The starting design was a nanobody of 120 residues, modelled against an HMA domain-containing protein from an unclassified Acidobacteriota, a sequence that may be one domain of the full protein. HMA domains are small folds best known for binding metal ions. Every complex described here was computed, and every binding outcome is a prediction drawn from those models, not a laboratory measurement.

Target sequence: MSRFTHLLATLGFRRVVPGREEMTATALLADREFLVPNMVCEGCAEKIAGALTSMPGVREITSKVAKKRIRVRYEPGKVQEHQLKDALTKIGFTALDAPENT
Starting nanobody sequence: QVQLQESGGGLVQAGGSLRLSCAASGSIYRINLMGWYRQAPGKQRELVAAIYSGGTTNYANSVKGRFTISRDNAANTVYLQMNSLKPEDTAVYYCNVFALLSPEYGLRYWGQGTQVTVSS

Predicted structure:
């Protein structure tokens, strides 16, 4: 059973064996989805991605322009949720949390 | 799936130059960001330089004026020209790429690292 999952685009290049050893990437990620009502085109999504990817703790981004949604997986020890929102606000986009109780 | 091929590291005397290369290959729709981070022994990994798909660049203050990042979009390759090297530039340099695998989905990838050693 010497399978080594190639590592993870994380902090450092390393090879890890999944299982009991703590994985550096997916197992340690926070996952947040934002509604971004003024993300109306691919150009908007590109600007948002650019702002978010400048934070190296941001590991994965999914964007759905038609649905006005951005999903971000990130390392919570390096990036906090409010920093993601602040980055979007700084470039002119509103980021709302997941659907409310409404 | 994306693979990164790094090259260009080595040993150089202070005041010298090196050029690092990193080529991204695989099923890539677009690359948003290519860049370099470095980690010296006992230190945290730090940004060196990044270049975005639109050509905007970002440099660490410690390397401004000495290092130049550029990219060849047709080859999905990023270069770091390192001039006027100092002993404090000694580190492992890691290629970093944020690649879109589809119009809606992107991931961050890291290279294996290449050693740069600057002797006095």
């Amino acid at each position: 059973m010497s399978r080594f999952t190639h590592l993870l685009a994380t902090l450092g290049f390393r090879r890890v064996v999944p299982g009991r050893e703590e994985m550096t990437a997916t197992a340690l990620l926070a996952d947040r989805e934002f509604l971004v009502p003024n993300m109306v085109c691919e150009g908007c999504a590109e600007k948002i991605a650019g702002a978010l990817t400048s934070m190296p703790g941001v590991r994965e981004i999914t964007s759905k322009v038609a649905k006005k949604r951005i999903r971000v997986r990130y390392e919570p020890g390096k990036v906090q949720e409010h920093q993601l929102k602040d980055a979007l606000t700084k470039i002119g986009f509103t980021a709302l949390d997941a659907p409310e109780n409404t | 799936q994306v693979q990164l091929q790094e090259s260009g590291g080595g040993l150089v005397q202070a005041g010298g130059s090196l050029r690092l290369s990193c080529a991204a290959s695989g099923s890539i729709y677009r690359i948003n960001l290519m860049g370099w981070y470095r980690q010296a022994p006992g230190k945290q990994r730090e940004l060196v330089a990044a270049i975005y798909s639109g050509g905007t660049t970002n440099y660490a203050n410690s390397v401004k004026g000495r290092f130049t990042i550029s990219r060849d979009n047709a080859a999905n390759t990023v270069y770091l020209q390192m001039n006027s090297l100092k002993p404090e530039d000694t580190a492992v340099y890691y290629c970093n790429v944020f690649a879109l695998l589809s119009p809606e989905y992107g991931l961050r990838y890291w290279g294996q690292g290449t050693q740069v050693t600057v002797s006095s």

Residues are numbered sequentially along each chain. The nanobody sat across two helices of the target, the loop after the second of them (S54 to V58) and the strand that follows (R59 to S63). Its CDR3 did most of the work. The side chain of R108 hydrogen-bonded to the backbone of the target's T53, M55, P56 and V58, while its own backbone paired with R59. G106 and E104 made backbone hydrogen bonds with I61 and S63, and E104 also formed a salt bridge with K64. Y105 and L107 lay against E60, and F98 covered T53, E60 and I61. From CDR1, R30 formed a salt bridge with E46 and L33 rested on T53; the framework residue Y37 touched P56. Substitutions were then tried one at a time, each on the baseline, meaning the best-scoring version so far.

The first variant was Y105D, in CDR3. Y105 had hydrogen-bonded to the target's E60 and lain against it. The variant was predicted to bind much worse, so the baseline was unchanged. D105 hydrogen-bonded to T62 instead, and the modelled binding pose shifted. The likely reason is charge: an aspartate beside E60 places two negative groups close together.

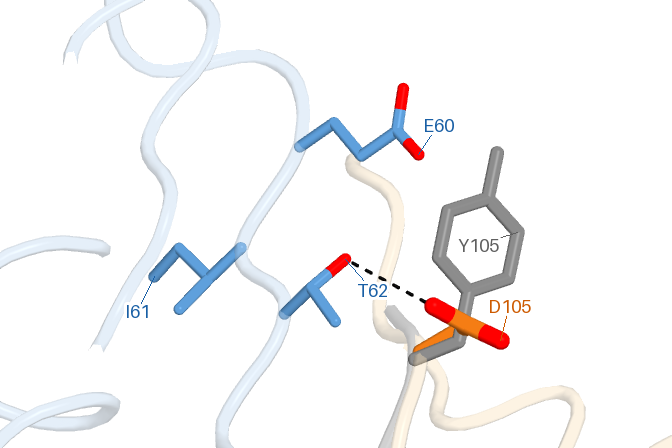
Close-up of Y105D, with the old side chain in gray, the new one in orange and target residues E60, I61 and T62 in blue. Only one of the repeated predictions is pictured each time, with dashes for its possible hydrogen bonds; a bond that most other predictions lack is treated as absent in the text.

Next came P103K, two positions earlier in the same loop. P103 had made only a glancing contact with the target's S63. This variant was superior by the score and became the new baseline. K103 still touched S63 lightly and now reached E42 as well, again lightly. A positive side chain near an acidic residue probably helped, though the contact was slim.

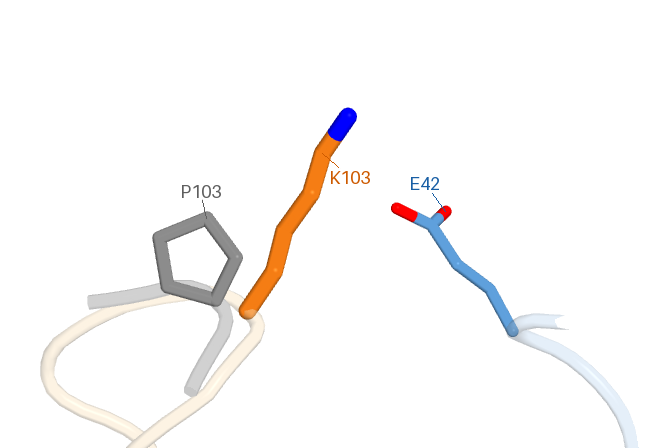
Close-up of P103K, with target residue E42 drawn.

In CDR1, R30K replaced one positive side chain with another. R30 had held a salt bridge with the target's E46. The substitution was predicted to be harmless, scoring about level with the baseline, and was not carried forward. K30 kept the salt bridge with E46, and the retained charge is a reasonable explanation for the lack of change.

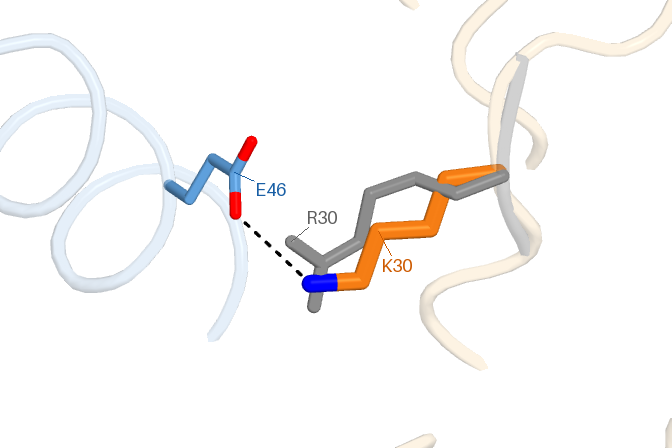
Close-up of R30K, with the old binder laid onto the new pose and target residue E46 drawn.

E104K reversed a charge in CDR3. The side chain of E104 had lain against the target's K64 and formed a salt bridge with it, while its backbone hydrogen-bonded with the backbone of S63. By the score the variant was inferior, and the baseline stood. K104 kept the backbone bond to S63 but lost the contacts with K64. That fits simple electrostatics, since two lysines would be expected to repel each other.

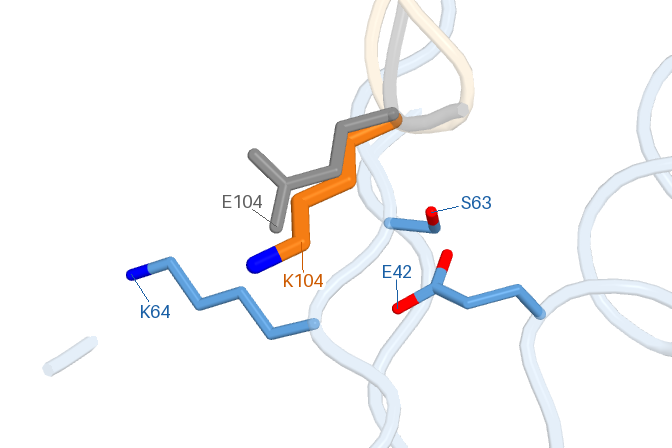
Close-up of E104K, with target residues E42, S63 and K64 drawn.

R108Y altered the residue with the most contacts. Besides its hydrogen bonds to the backbone of T53, M55, P56 and V58, R108 had rested on P56 and R59 and paired through its backbone with R59. The substitution was predicted to be severely damaging and was dropped. The model did not settle on a reliable placement for this variant, so its new contacts cannot be described. The loss of arginine's long, charged side chain, which had served several hydrogen bonds at once, is the probable cause.

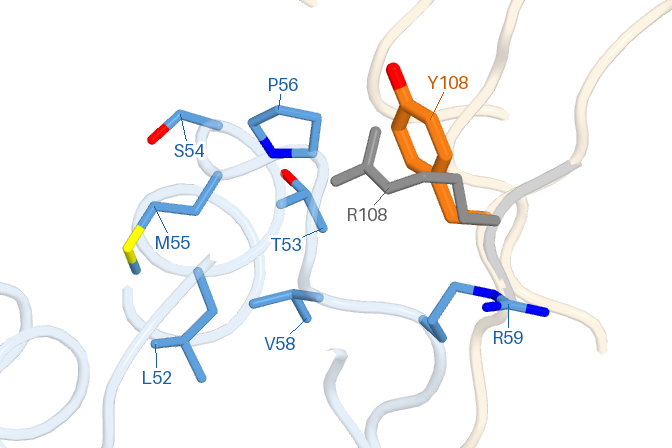
Close-up of R108Y, with the variant laid onto the earlier design's pose and target residues L52, T53, S54, M55, P56, V58 and R59 drawn.

Y52R moved attention to CDR2, where Y52 had lain against the target's S54. The change was predicted to be tolerated, with no real difference in score, and the baseline kept its tyrosine. R52 gave up the contact with S54 and hydrogen-bonded to the backbone of G50. One modest contact seems to have been traded for another.

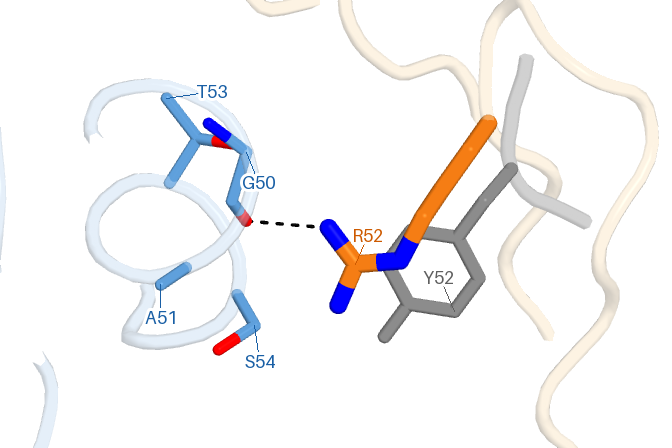
Close-up of Y52R, with target residues G50, A51, T53 and S54 drawn.

Y105S returned to the CDR3 tyrosine, which in the baseline still hydrogen-bonded to E60 and lay against it. This variant was predicted to bind worse and was set aside. The pose shifted, and S105 only grazed I61 and T62. Serine is polar but small, so it probably could not replace what the larger tyrosine had offered at E60.

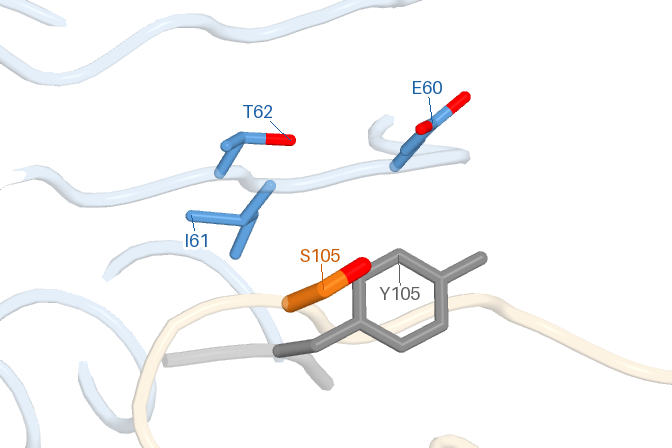
Close-up of Y105S, with target residues E60, I61 and T62 drawn.

G106L added a bulky side chain where there had been none. G106 had contributed a backbone hydrogen bond with the backbone of the target's I61. The substitution was predicted to be highly damaging, and glycine was retained. L106 kept that bond and even gained contact with I61, but the pose shifted: Y37 lost P56, F98 exchanged I61 for V58 and R59, and R108 lost its hydrogen bond to the backbone of P56. E104 gained a contact with S63. The extra bulk probably pushed the neighboring contacts out of place.

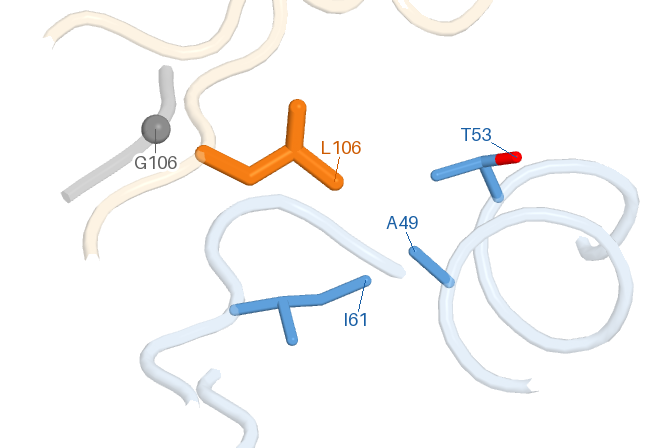
Close-up of G106L, with the old binder laid onto the new pose and target residues A49, T53 and I61 drawn.

E104L tried a greasy side chain at the position where E104 had a salt bridge with K64 and a backbone bond to S63. The variant was predicted to bind better, and L104 joined K103 in the baseline. The salt bridge was gone, but the backbone bond to S63 remained, and the leucine lay against E42 and S63. The pose shifted too, bringing Y29 against E46 and Y105 against T62. An uncharged, nonpolar side chain probably suited this spot better than a charge of either sign, although the shift may have contributed.

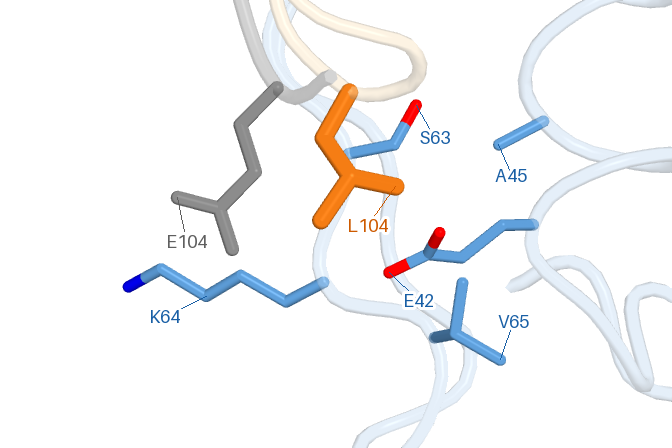
Close-up of E104L, with target residues E42, A45, S63, K64 and V65 drawn.

Y105R came next, at a position where the tyrosine now touched T62 as well as bonding to E60 and lying against it. The substitution was predicted to be advantageous, so R105 was carried forward alongside K103 and L104. The new arginine formed a salt bridge with E60. The pose shifted again; Y52 gained contact with T53, while F98 lost I61. Opposite charges meeting at E60 offer the simplest explanation.

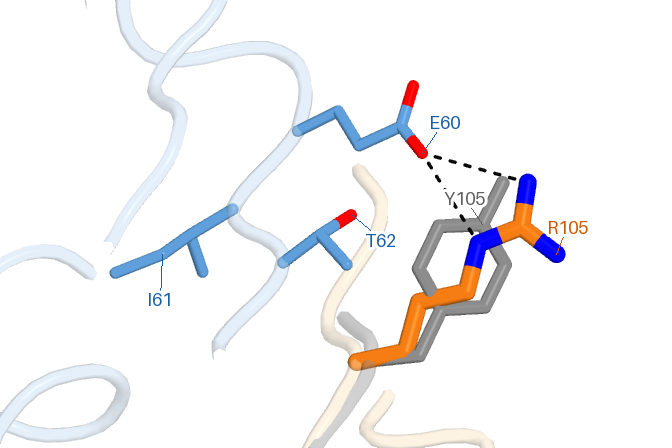
Close-up of Y105R, with target residues E60, I61 and T62 drawn.

L33G removed a whole side chain from CDR1, where L33 had rested on the target's T53. The change was predicted to be harmless, with a score close to the baseline's, and leucine stayed. G33 hardly reached T53, and the neighboring N32 lost its hydrogen bond to the same residue. The contacts alone would suggest a cost, so they do not explain why the score held.

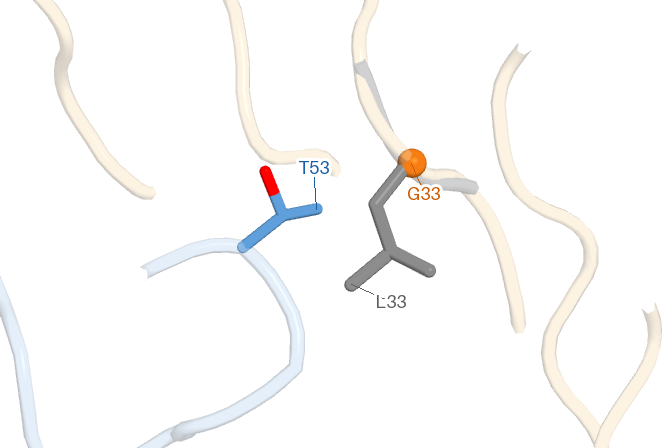
Close-up of L33G, with the old binder laid onto the new pose and target residue T53 drawn.

R108H tested another ring at the arginine that bonded to the backbone of T53, M55, P56 and V58, lay against P56 and R59, and paired through its backbone with R59. The variant was far inferior by the score, and R108 remained. Here too the model gave no dependable placement, so the new contacts are unknown. Histidine is shorter than arginine and often uncharged, which probably left it unable to fill the same role.

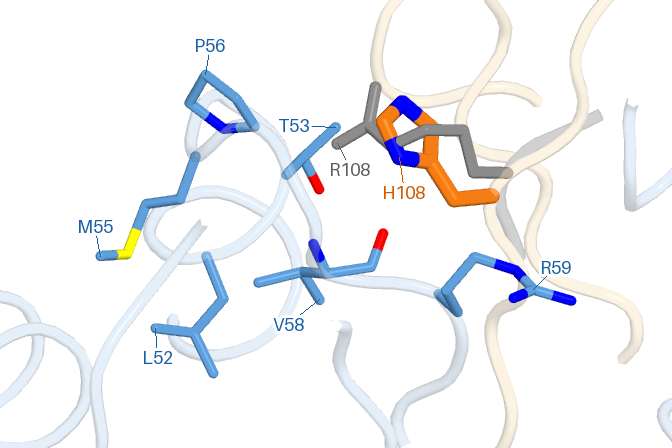
Close-up of R108H, with target residues L52, T53, M55, P56, V58 and R59 drawn.

R108Y was then tried again, this time on the baseline carrying K103, L104 and R105, where R108 made the same contacts as before. It was again predicted to bind much worse and was not kept. This time the modelled contacts could be read. Y108 kept the backbone pairing with R59 and lay against that residue, but the hydrogen bonds to the loop backbone were gone. The pose shifted, Y37 lost P56 and L100 lost E46, while F98 gained V58, R59 and I61. Those gains evidently did not make up for the arginine's lost bonds.

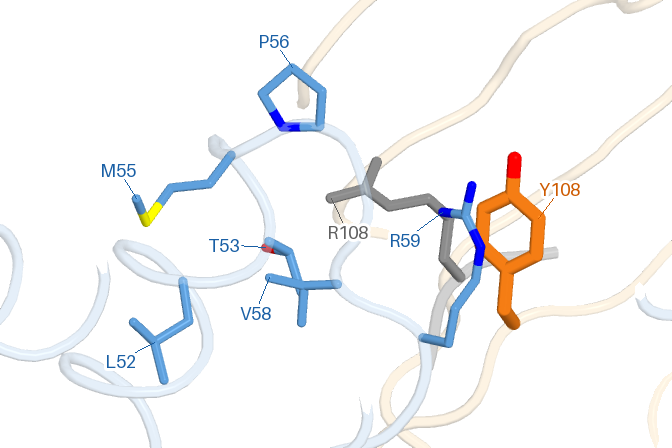
Close-up of R108Y on the later baseline, with target residues L52, T53, M55, P56, V58 and R59 drawn.

R30H revisited the CDR1 arginine and its salt bridge with E46. The variant was predicted to bind about as well as the baseline, which kept R30. H30 made no lasting contact with the target. Since the salt bridge could vanish without a visible penalty, it probably contributed little to the predicted binding.

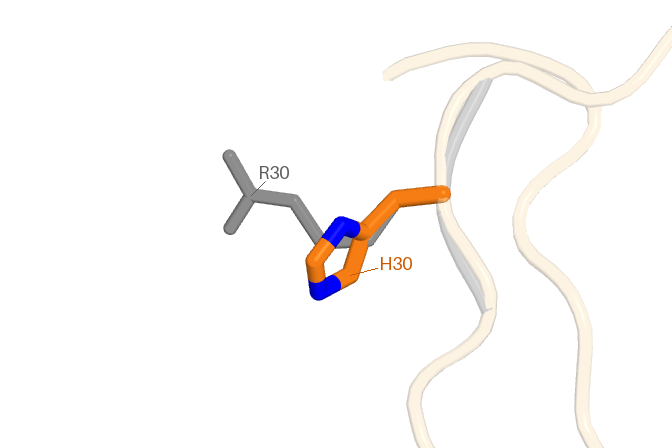
Close-up of R30H, with the old binder laid onto the new pose and no target residue close enough to be drawn.

L100D put a negative charge into CDR3 where L100 had lain against the target's E46. The substitution was predicted to be very harmful, and leucine was retained. D100 made no lasting contact with the target. Y29 lost both its hydrogen bond and its packing at E46, and N32 lost its packing against T53, while F98 gained E60 and I61. Repulsion between aspartate and E46 is the likely cause.

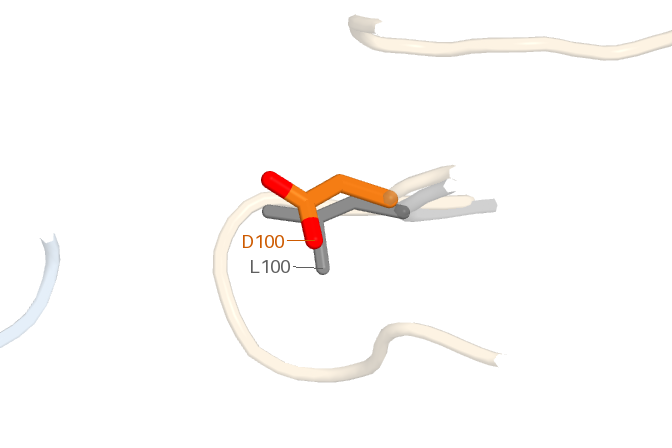
Close-up of L100D, with the old binder laid onto the new pose and no target residue close enough to be drawn.

N32D made a small change in size but added a negative charge in CDR1. N32 had hydrogen-bonded to T53 and lain against it. The variant was predicted to bind much worse, and the baseline kept its asparagine. D32 only brushed G50 and T53; Y52 lost T53 and L100 lost E46, though F98 gained I61. The missing hydrogen bond cannot be the whole story, because L33G lost it too at no predicted cost. The added charge, on a surface that includes E42 and E46, is a plausible culprit.

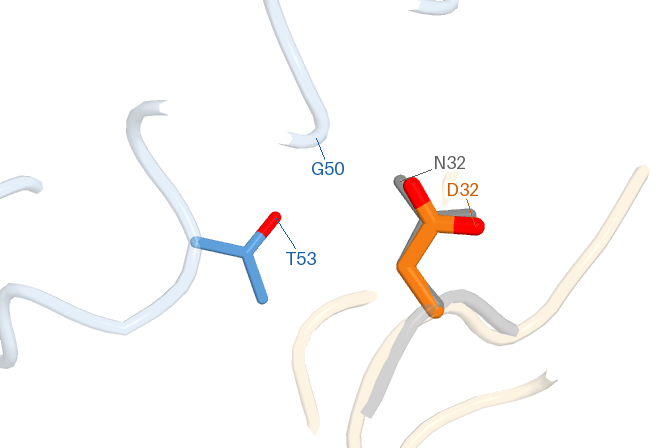
Close-up of N32D, with the old binder laid onto the new pose and target residues G50 and T53 drawn.

Y29R exchanged a CDR1 aromatic for a positive charge. Y29 had hydrogen-bonded to E46 and lain against it. The substitution was predicted to be harmful, though not drastically so, and Y29 stayed. R29 formed a salt bridge with E46, yet that did not compensate. With R30 already close to E46, a second arginine probably added little and cost the tyrosine's broader contact.

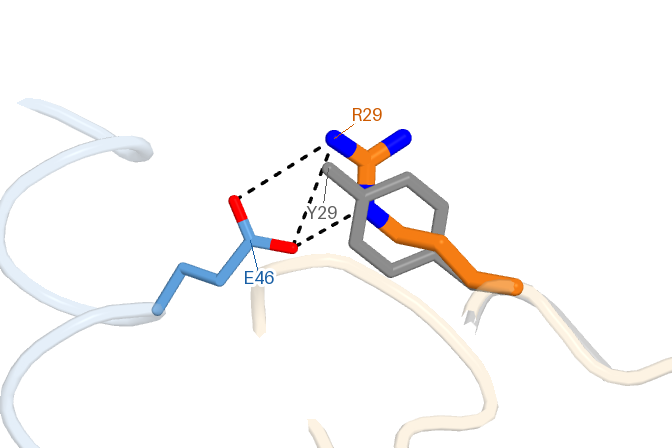
Close-up of Y29R, with the old binder laid onto the new pose and target residue E46 drawn.

The best design overall was therefore the starting nanobody with P103K, E104L and Y105R, and it was predicted to bind far better than the start.

Final nanobody sequence: QVQLQESGGGLVQAGGSLRLSCAASGSIYRINLMGWYRQAPGKQRELVAAIYSGGTTNYANSVKGRFTISRDNAANTVYLQMNSLKPEDTAVYYCNVFALLSKLRGLRYWGQGTQVTVSS

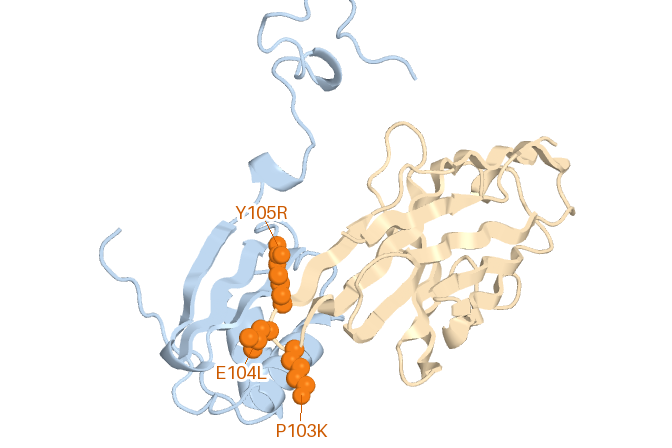
The whole final complex, with the target in pale blue, the binder in pale orange and the side chains that differ from the start, at positions 103, 104 and 105, as orange spheres.

Taken together, the predictions favored a binder that anchors itself on the target's loop and adjoining strand through CDR3. R108 was the clearest requirement: a long, positively charged side chain that can hydrogen-bond to the backbone from T53 to V58. Neither tyrosine nor histidine could stand in for it. Position 106 favored glycine, whose backbone bonds to I61 without adding bulk; leucine, the one alternative tried, was predicted to be very costly.

Charge mattered next. Opposite E60, position 105 favored arginine over tyrosine, with serine and especially aspartate doing worse. Lysine at 103, near E42, was also favored, on the strength of a single trial. At 104, between E42, S63 and K64, leucine scored better than glutamate, and lysine worse, so a nonpolar side chain looked best, with the caveat that the pose moved as well.

Around E46 and T53, the predictions favored keeping Y29, N32 and L100. Aspartate at 32 or 100 was heavily penalized, which argues against negative charge facing this acidic surface. Positive charge was no cure-all, however, since arginine at 29 scored worse despite its salt bridge with E46. Positions 30, 33 and 52 tolerated the substitutions tried, which makes them reasonable places to change for other purposes. F98, L107 and Y37 also touched the target but were never varied, so their importance remains open.